Biochemist: The target is an OsmC-like protein from Bacilli, possibly just one domain: MYKAQGTIKEGFTTTAVTSSGGKYKMFIEENSDGPMDLFSVAYVGCISMCAKGYFLRTYTLKNLQLNVELTVDYDNKKIVADIYVDRTEEQLACGDRQGVLDNIKLRCKVSHLLTSDLDINYNVKPLKK

The starting antibody Fv is: VH: EVQLVESGGGLVQPGGSLRLSCAASGFIFRAHKIHWVRQAPGKGLEWVASITGTPQHASYADSVKGRFTISADTSKNTAYLQMNSLRAEDTAVYYCARLVEFYFFFPDDDYDRDYWGQGTLVTVSS VL: DIQMTQSPSSLSASVGDRVTITCRASQSIDNDLAWYQQKPGKAPKLLIYSASNLDSGVPSRFSGSRSGTDFTLTISSLQPEDFATYYCQQQYTETLTFGQGTKVEIK

Modelled complex:
């Protein structure tokens, strides 16, 4: 069970508190995060944790580096996640790519709440040079 | 409901072979790691082997390397332990298990829970 | 392989006693340690994972702690149902290892 309370008074600044005590501020001014930005943070975090979890379960790779770049294109109902992992293309092709994809699709509860008409693409790649 | 059921134990002569099965239900088999853990009579727990479903990545304890082979049939949700060149010290109850994973996912996710079968007895004796 | 040295190998205690079992890893394993309880004829039951986290449904009299490579399982007030053998287990590497076990007996 996940709960949050939001408060908005004058203007459009919203403050929110989660049941765990996390505090968040959303604002429409320059250099401020809005609701879509916080959604993107939650989603990229979920993807990152699920991707690393696959390597932890499979190989116990506790220090494996990975980076995720998420693009949410609302107008085209398209989401792209580029997942860069410290694995060679050969390792990815031999099973790790599919293993990461499977783990994200099965365990990322944030993505399970999304509508089925979204075009979501997860791309697993070696780290950038 | 997650269940793991071992079968295939029995009496076998030294140098013989035996194949254990671990039938799994109630979870997506190919997305998990399955372990075999054994316990000799009156002794402690000893990890034997593990396998993942996708890819099928196997690991073995030094005591069984070269003699035991772990495998999986994801279409049957079943893991297998092929035991060859059996010795008296392989006599044990063999458990299959899906062990808790020590990383942050959703806290109430079934994927993070610990499950064991009830074990199957293997006796290696003349 | 990482060796897990568990002590004592057995102990006798009375209901209500505070019981402490220790486990030492042969190298750093971060918090990647679990504690199991096993009763005769039964499969092991997880008590604690990640060194200090209670598994669901485990009584609060059980607790786990870490100091470097030394890990401690504590039962704050021993109950009759706590008669069992206790094992530590590391998951820091792909090759898992258990401690030798600690048998807890009632006096």
């Amino acid at each position: 069970m996940y709960k949050a309370q939001g408060t908005i008074k004058e203007g459009f600044t919203t403050t929110a508190v989660t049941s765990s005590g996390g505090k968040y501020k959303m604002f429409i001014e320059e250099n401020s995060d809005g609701p879509m930005d916080l959604f993107s943070v939650a989603y990229v975090g979920c993807i990152s944790m699920c991707a690393k979890g696959y390597f932890l379960r499979t190989y116990t790779l506790k220090n494996l580096q990975l980076n995720v770049e998420l693009t949410v294109d609302y107008d085209n109902k398209k989401i792209v996640a580029d997942i860069y992992v410290d694995r060679t293309e050969e390792q990815l092709a031999c099973g790790d790519r599919q293993g990461v994809l499977d783990n994200i699709k099965l365990r990322c509860k944030v993505s399970h709440l999304l509508t089925s008409d979204l075009d979501i693409n997860y791309n697993v790649k070696p780290l950038k040079k | 409901e997650v269940q793991l059921v071992e079968s295939g134990g029995g009496l076998v002569q030294p140098g013989g072979s035996l194949r254990l099965s671990c039938a799994a239900s109630g979870f997506i088999f190919r997305a998990h790691k399955i372990h075999w853990v054994r316990q000799a009579p009156g002794k402690g727990l000893e990890w034997v082997a593990s396998i993942t479903g996708t890819p099928q990545h196997a690991s073995y304890a030094d005591s069984v390397k070269g003699r035991f082979t772990i495998s999986a049939d994801t279409s049957k949700n079943t893991a297998y332990l092929q035991m060859n060149s059996l010795r008296a010290e392989d006599t044990a109850v063999y458990y299959c298990a899906r062990l808790v994973e020590f990383y942050f996912f959703f806290p109430d996710d079934d994927y993070d829970r610990d499950y064991w079968g009830q074990g199957t007895l293997v006796t290696v004796s003349s | 392989d990482i060796q897990m040295t568990q002590s004592p190998s057995s102990l006798s205690a009375s209901v209500g006693d505070r019981v402490t079992i220790t486990c030492r890893a042969s190298q750093s394993i971060d918090n990647d340690l679990a504690w199991y309880q096993q009763k005769p004829g039964k499969a092991p039951k997880l008590l604690i994972y990640s060194a200090s986290n209670l598994d669901s449904g485990v009584p609060s009299r059980f607790s786990g702690s870490r100091s470097g490579t030394d890990f401690t399982l504590t039962i704050s007030s021993l109950q009759p149902e706590d008669f069992a053998t206790y094992y530590c287990q590391q998951q820091y590497t792909e090759t898992l290892t258990f401690g030798q076990g600690t048998k807890v007996e009632i006096k």

Where is the site?

Structural biologist: On a mostly helical surface around target R57, T58, L106 and R107. Numbering is sequential along each chain. All structures and binding effects here are computed, not measured.

Biochemist: Does heavy-chain I28→V + T52→V + E101→T + Y103→G weaken or strengthen binding?

Structural biologist: It strengthens predicted binding and becomes the baseline. The valines keep their predecessors' contacts with target L106 and T58. In CDR-H3, T101 trades a salt bridge to target R57 for packing against L56 and R57, while heavy-chain G103 gives up the tyrosine's packing and hydrogen bond. Heavy-chain K33 gains a hydrogen bond to the target's T58 backbone, so a better overall fit may offset those losses.

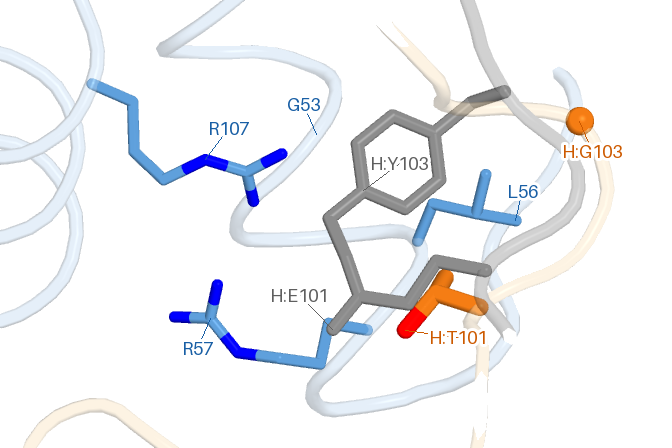
Heavy-chain E101→T + Y103→G near target L56 and R57, with old side chains gray, new ones orange and target residues blue. Throughout, dashed lines are the polar contacts of just the one model drawn; the description keeps to bonds found in a majority of the models.

Biochemist: Evaluate heavy-chain T101→G + F104→Y + F106→R with light-chain Y92→L: better, worse or equivalent?

Structural biologist: A worse predicted binder, so the baseline stays. Heavy-chain position 101 lets go of target L56 and R57, and arginine loses the phenylalanine's packing against target M49 and C50, nonpolar residues that probably suit a charge poorly. The other two new residues only graze the target.

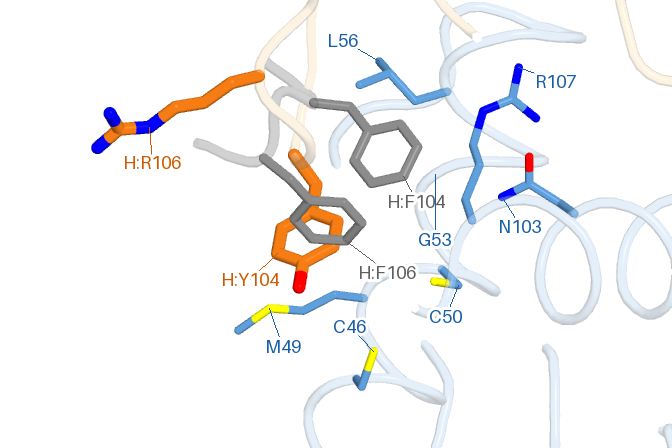
Heavy-chain F104→Y + F106→R near target C46, M49, C50 and R107.

Biochemist: Pick the word for heavy-chain G103→M + D109→A + Y111→D with light-chain Y92→Q: stronger or weaker?

Structural biologist: Neither; predicted binding is about equal, and the baseline stands. The salt bridge to target R107 passes from heavy-chain D109 to D111, possibly an even trade. Heavy-chain M103 finds no lasting partner, and light-chain Q92 still hydrogen-bonds to target K62.

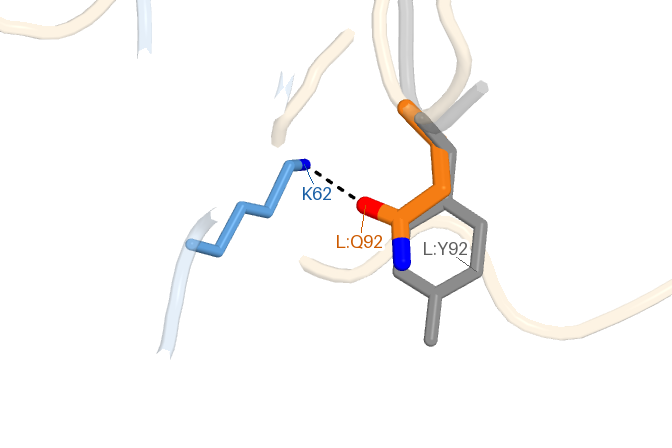
Light-chain Y92→Q beside target K62.

Biochemist: Does heavy-chain R30→G + T101→D with light-chain Y92→F + E94→P weaken or strengthen binding?

Structural biologist: It greatly weakens predicted binding. Glycine cannot keep the arginine's salt bridge to target D102, and the other changes alter residues that met target L56, R57, K62 and Y59. The variant cannot be placed reliably, so its contacts are unknown.

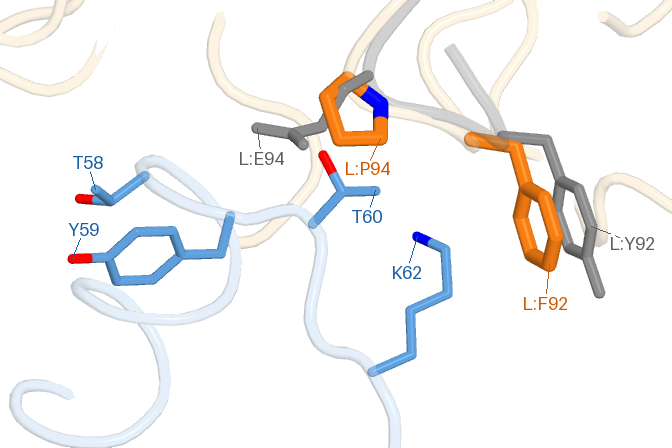
Light-chain Y92→F + E94→P with target Y59, T60 and K62.

Biochemist: Is heavy-chain K33→R + P55→Q + H57→D with light-chain E94→D better, worse or equivalent?

Structural biologist: Far worse, by prediction. All four original residues lay against target T58 or Y59. Disturbing that patch may be the cause, but the new arrangement is too uncertain to say.

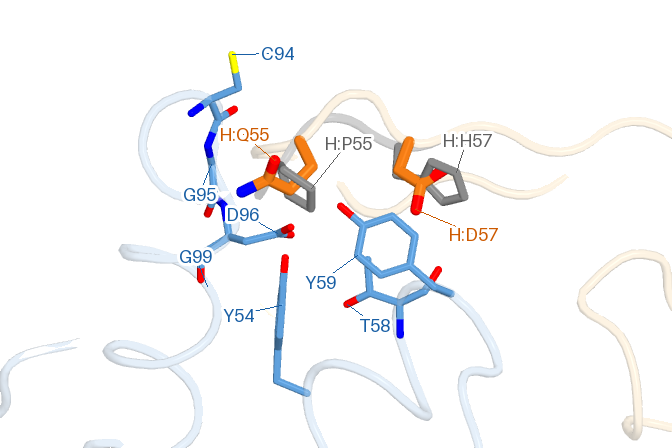
Heavy-chain P55→Q + H57→D near target Y54, T58 and Y59, with the variant laid onto the earlier design's pose.

Biochemist: Stronger or weaker for heavy-chain H32→F + F102→P + P107→K + Y111→N?

Structural biologist: Stronger in the prediction, making this the new baseline. In CDR-H1, a histidine that skimmed target R57 becomes a phenylalanine against target L106, a good nonpolar match. Heavy-chain K107 gains packing and a backbone hydrogen bond with target Y2. Heavy-chain N111 hydrogen-bonds to target L106 and R107, where tyrosine only packed, while heavy-chain position 102 stays peripheral. No single change can take the credit.

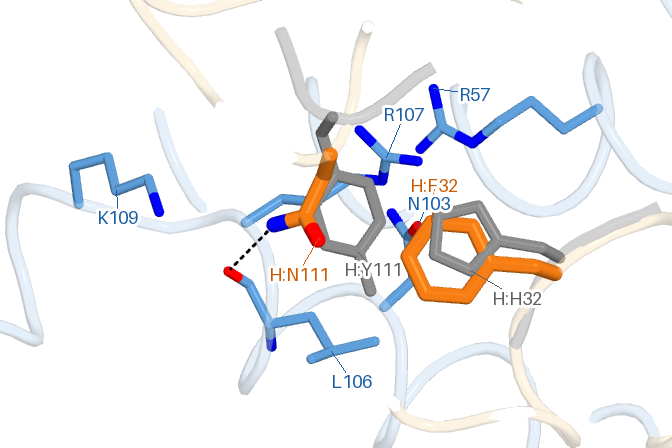
Heavy-chain Y111→N + H32→F near target L106 and R107.

Biochemist: Does heavy-chain F32→Q + T101→D + N111→S with light-chain E94→A weaken or strengthen binding?

Structural biologist: It sharply weakens modelled binding. Heavy-chain F32's packing on target L106 goes, as do heavy-chain N111's hydrogen bonds and light-chain E94's packing on target Y59. Heavy-chain D101 forms salt bridges with target R57 and R107, apparently too little compensation.

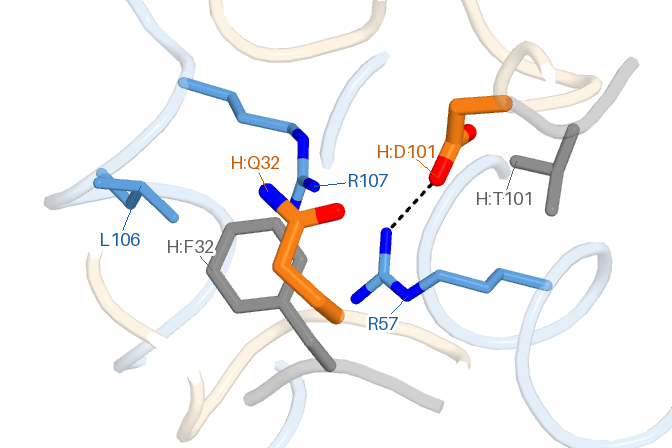
Heavy-chain T101→D + F32→Q near target R57, L106 and R107.

Biochemist: Evaluate heavy-chain Q56→G + D112→Q: better, worse or equivalent?

Structural biologist: A better predicted binder, and it becomes the baseline. Direct contacts don't explain why: heavy-chain position 56, in CDR-H2, has no stable partner either way, and heavy-chain Q112 loses a salt bridge to target R107. The benefit may be indirect, since the heavy-chain A31 backbone now hydrogen-bonds to that arginine and heavy-chain F106 reaches target Y2.

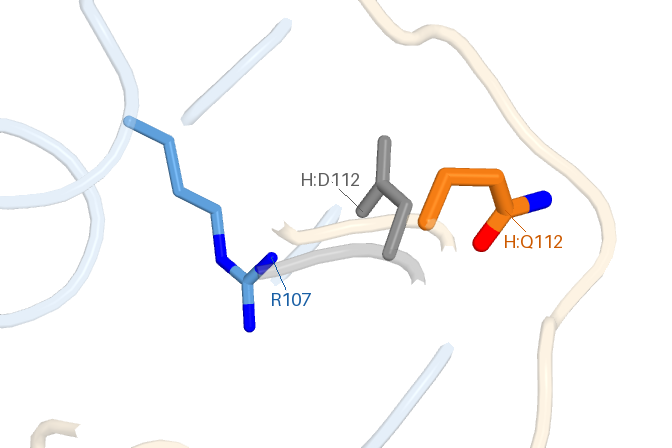
Heavy-chain D112→Q beside target R107.

Biochemist: Which word fits heavy-chain F32→L + F104→Y, stronger or weaker?

Structural biologist: Much weaker, as modelled. Leucine keeps target L106 but loses R107, while tyrosine still meets target M49. Heavy-chain V28 and K33 also lose their hold on target L106 and T58, respectively. Even conservative changes seem able to shift neighbouring contacts.

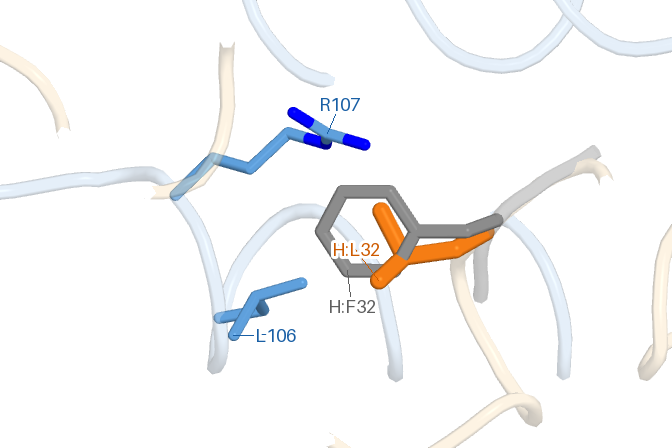
Heavy-chain F32→L beside target L106 and R107.

Biochemist: Does heavy-chain A31→Q + K107→Y + N111→R with light-chain E94→Q weaken or strengthen binding?

Structural biologist: Predicted binding weakens greatly, and no dependable arrangement emerges. The old residues met target R107, Y2 and Y59. Extra bulk and positive charge near target R107 could be unfavorable, but that is conjecture.

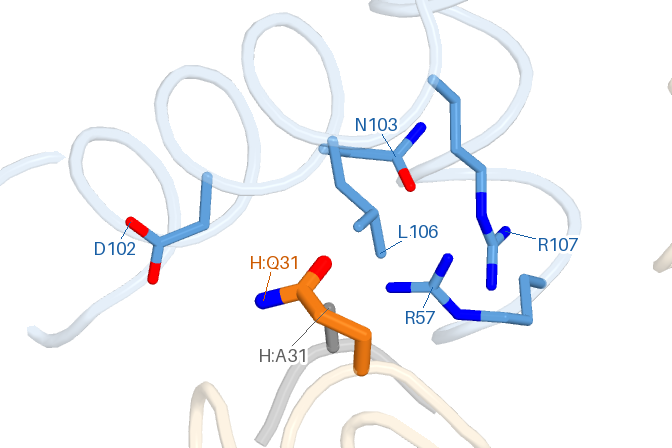
Heavy-chain A31→Q with target D102, L106 and R107.

Biochemist: Better, worse or equivalent for heavy-chain R30→K + K33→D?

Structural biologist: A far worse predicted binder. Heavy-chain K30 preserves the salt bridge to target D102. Heavy-chain D33 gains one with target R57 but loses the hydrogen bonds to the target's R57 and T58 backbone. Lysine can donate to backbone carbonyls and aspartate cannot, which may explain the drop, though neither change appears alone.

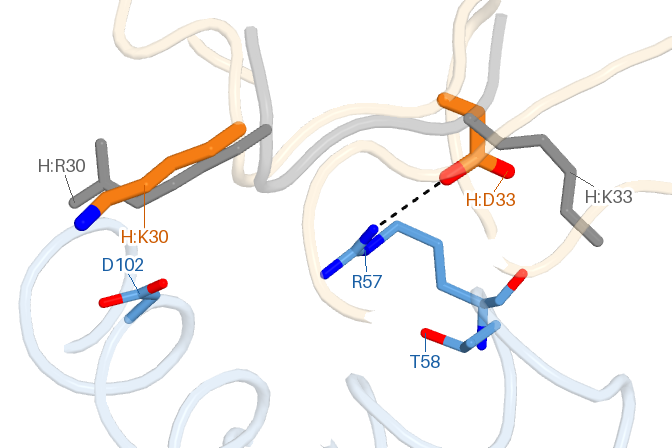
Heavy-chain K33→D + R30→K near target R57, T58 and D102.

Biochemist: Stronger or weaker for heavy-chain F105→Y + F106→T + D109→A with light-chain Y92→R?

Structural biologist: Far weaker, by prediction. Heavy-chain F106 nestled among target Y2, C46, C108, K109 and V110, and heavy-chain D109 paired with target K109. None of the three new heavy-chain residues holds a contact, and light-chain R92 puts a positive charge beside positive target K62.

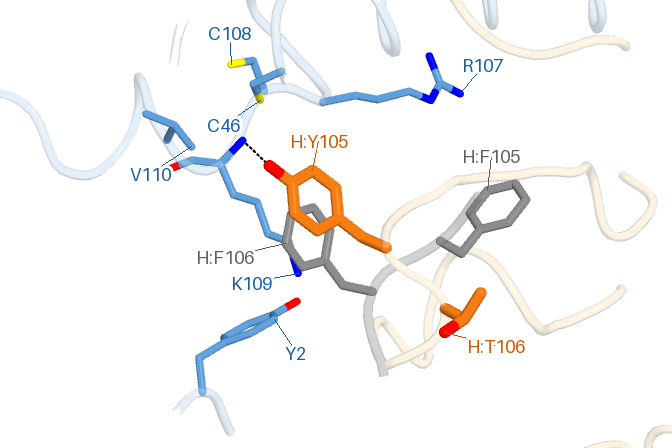
Heavy-chain F106→T + F105→Y near target Y2, C46 and K109, with the old binder laid onto the new pose.

Biochemist: Does heavy-chain T101→E + F106→P + D109→L with light-chain Y92→Q weaken or strengthen binding?

Structural biologist: It weakens computed binding. Glutamate restores the salt bridge to target R57, and glutamine hydrogen-bonds to target K62. But proline and leucine disengage from the patch around target K109, and heavy-chain K33 leaves target T58. Those losses probably outweigh the gain.

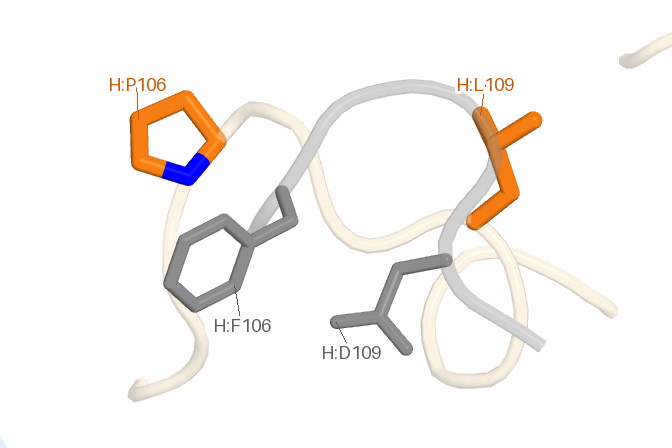
Heavy-chain F106→P + D109→L, with the old binder laid onto the new pose and no target residue close enough to draw.

Biochemist: Evaluate heavy-chain R30→K + A31→V + T101→P with light-chain Y92→D: better, worse or equivalent?

Structural biologist: Worse, as predicted. Lysine and proline maintain the contacts with target D102 and R57. Valine packs against target D102 and L106 but loses the backbone hydrogen bond to target R107. Light-chain D92 gains a salt bridge to target K62 as light-chain D32 loses its own, suggesting little net benefit there.

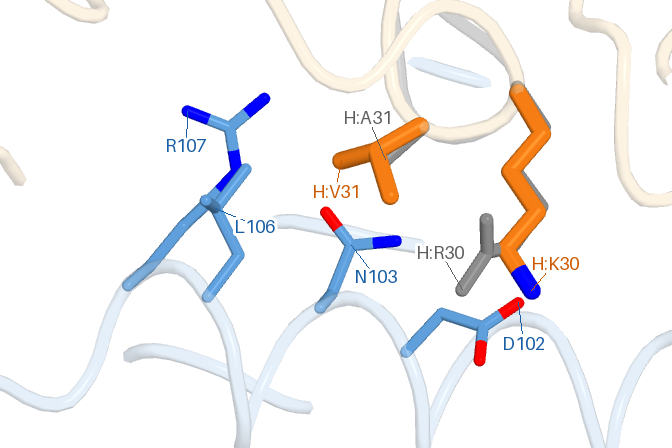
Heavy-chain A31→V + R30→K near target D102, L106 and R107.

Biochemist: Pick the word for heavy-chain T101→E + P102→G + F106→G + K107→G: stronger or weaker?

Structural biologist: Much weaker in the prediction. Glutamate pairs with target R57 and R107, but the glycines abandon target Y2 and the patch around C108. They probably also make CDR-H3 floppier.

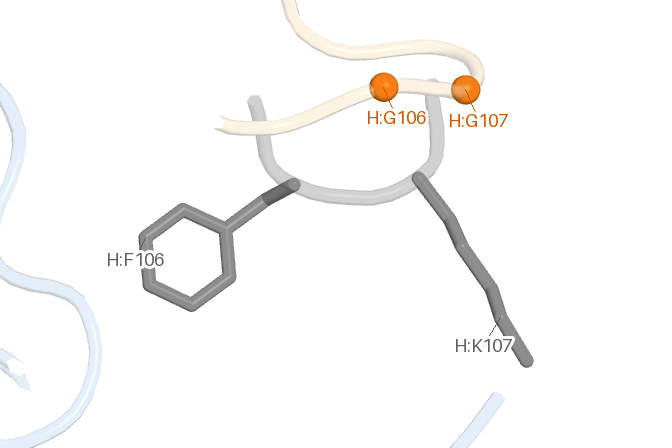
Heavy-chain F106→G + K107→G, with the old binder laid onto the new pose and no target residue within drawing range.

Biochemist: Which design is best overall?

Structural biologist: The one carrying heavy-chain I28→V + H32→F + T52→V + Q56→G + E101→T + F102→P + Y103→G + P107→K + Y111→N + D112→Q, with the light chain unchanged. It is predicted to bind far better than the start, through a confidently modelled interface. Its sequence is: VH: EVQLVESGGGLVQPGGSLRLSCAASGFVFRAFKIHWVRQAPGKGLEWVASIVGTPGHASYADSVKGRFTISADTSKNTAYLQMNSLRAEDTAVYYCARLVTPGFFFKDDDNQRDYWGQGTLVTVSS VL: DIQMTQSPSSLSASVGDRVTITCRASQSIDNDLAWYQQKPGKAPKLLIYSASNLDSGVPSRFSGSRSGTDFTLTISSLQPEDFATYYCQQQYTETLTFGQGTKVEIK

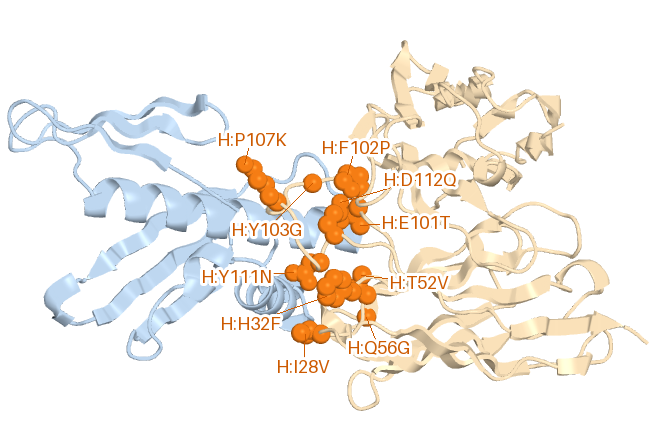
The whole final complex, with the target pale blue, the binder pale orange and side chains that differ from the start as orange spheres.

Biochemist: So what does this target want from a binder?

Structural biologist: The predictions favor aromatic packing and hydrogen bonds involving backbone. On the heavy chain, that means phenylalanine at 32 against target L106 and R107, phenylalanine at 106 among target Y2, C46 and C108, lysine at 33 for the target's R57 and T58 backbone, and a small residue at 31. Heavy-chain R30 and light-chain D32 complement the charges on target D102 and K62, while light-chain Y92 and E94 rest against target K62 and Y59.

They disfavor trading that packing for extra salt bridges, or placing positive charge beside target K62. Every variant replacing heavy-chain F32, K33 or F106, or light-chain E94, fares worse, though always alongside other changes, so each residue's importance remains an inference.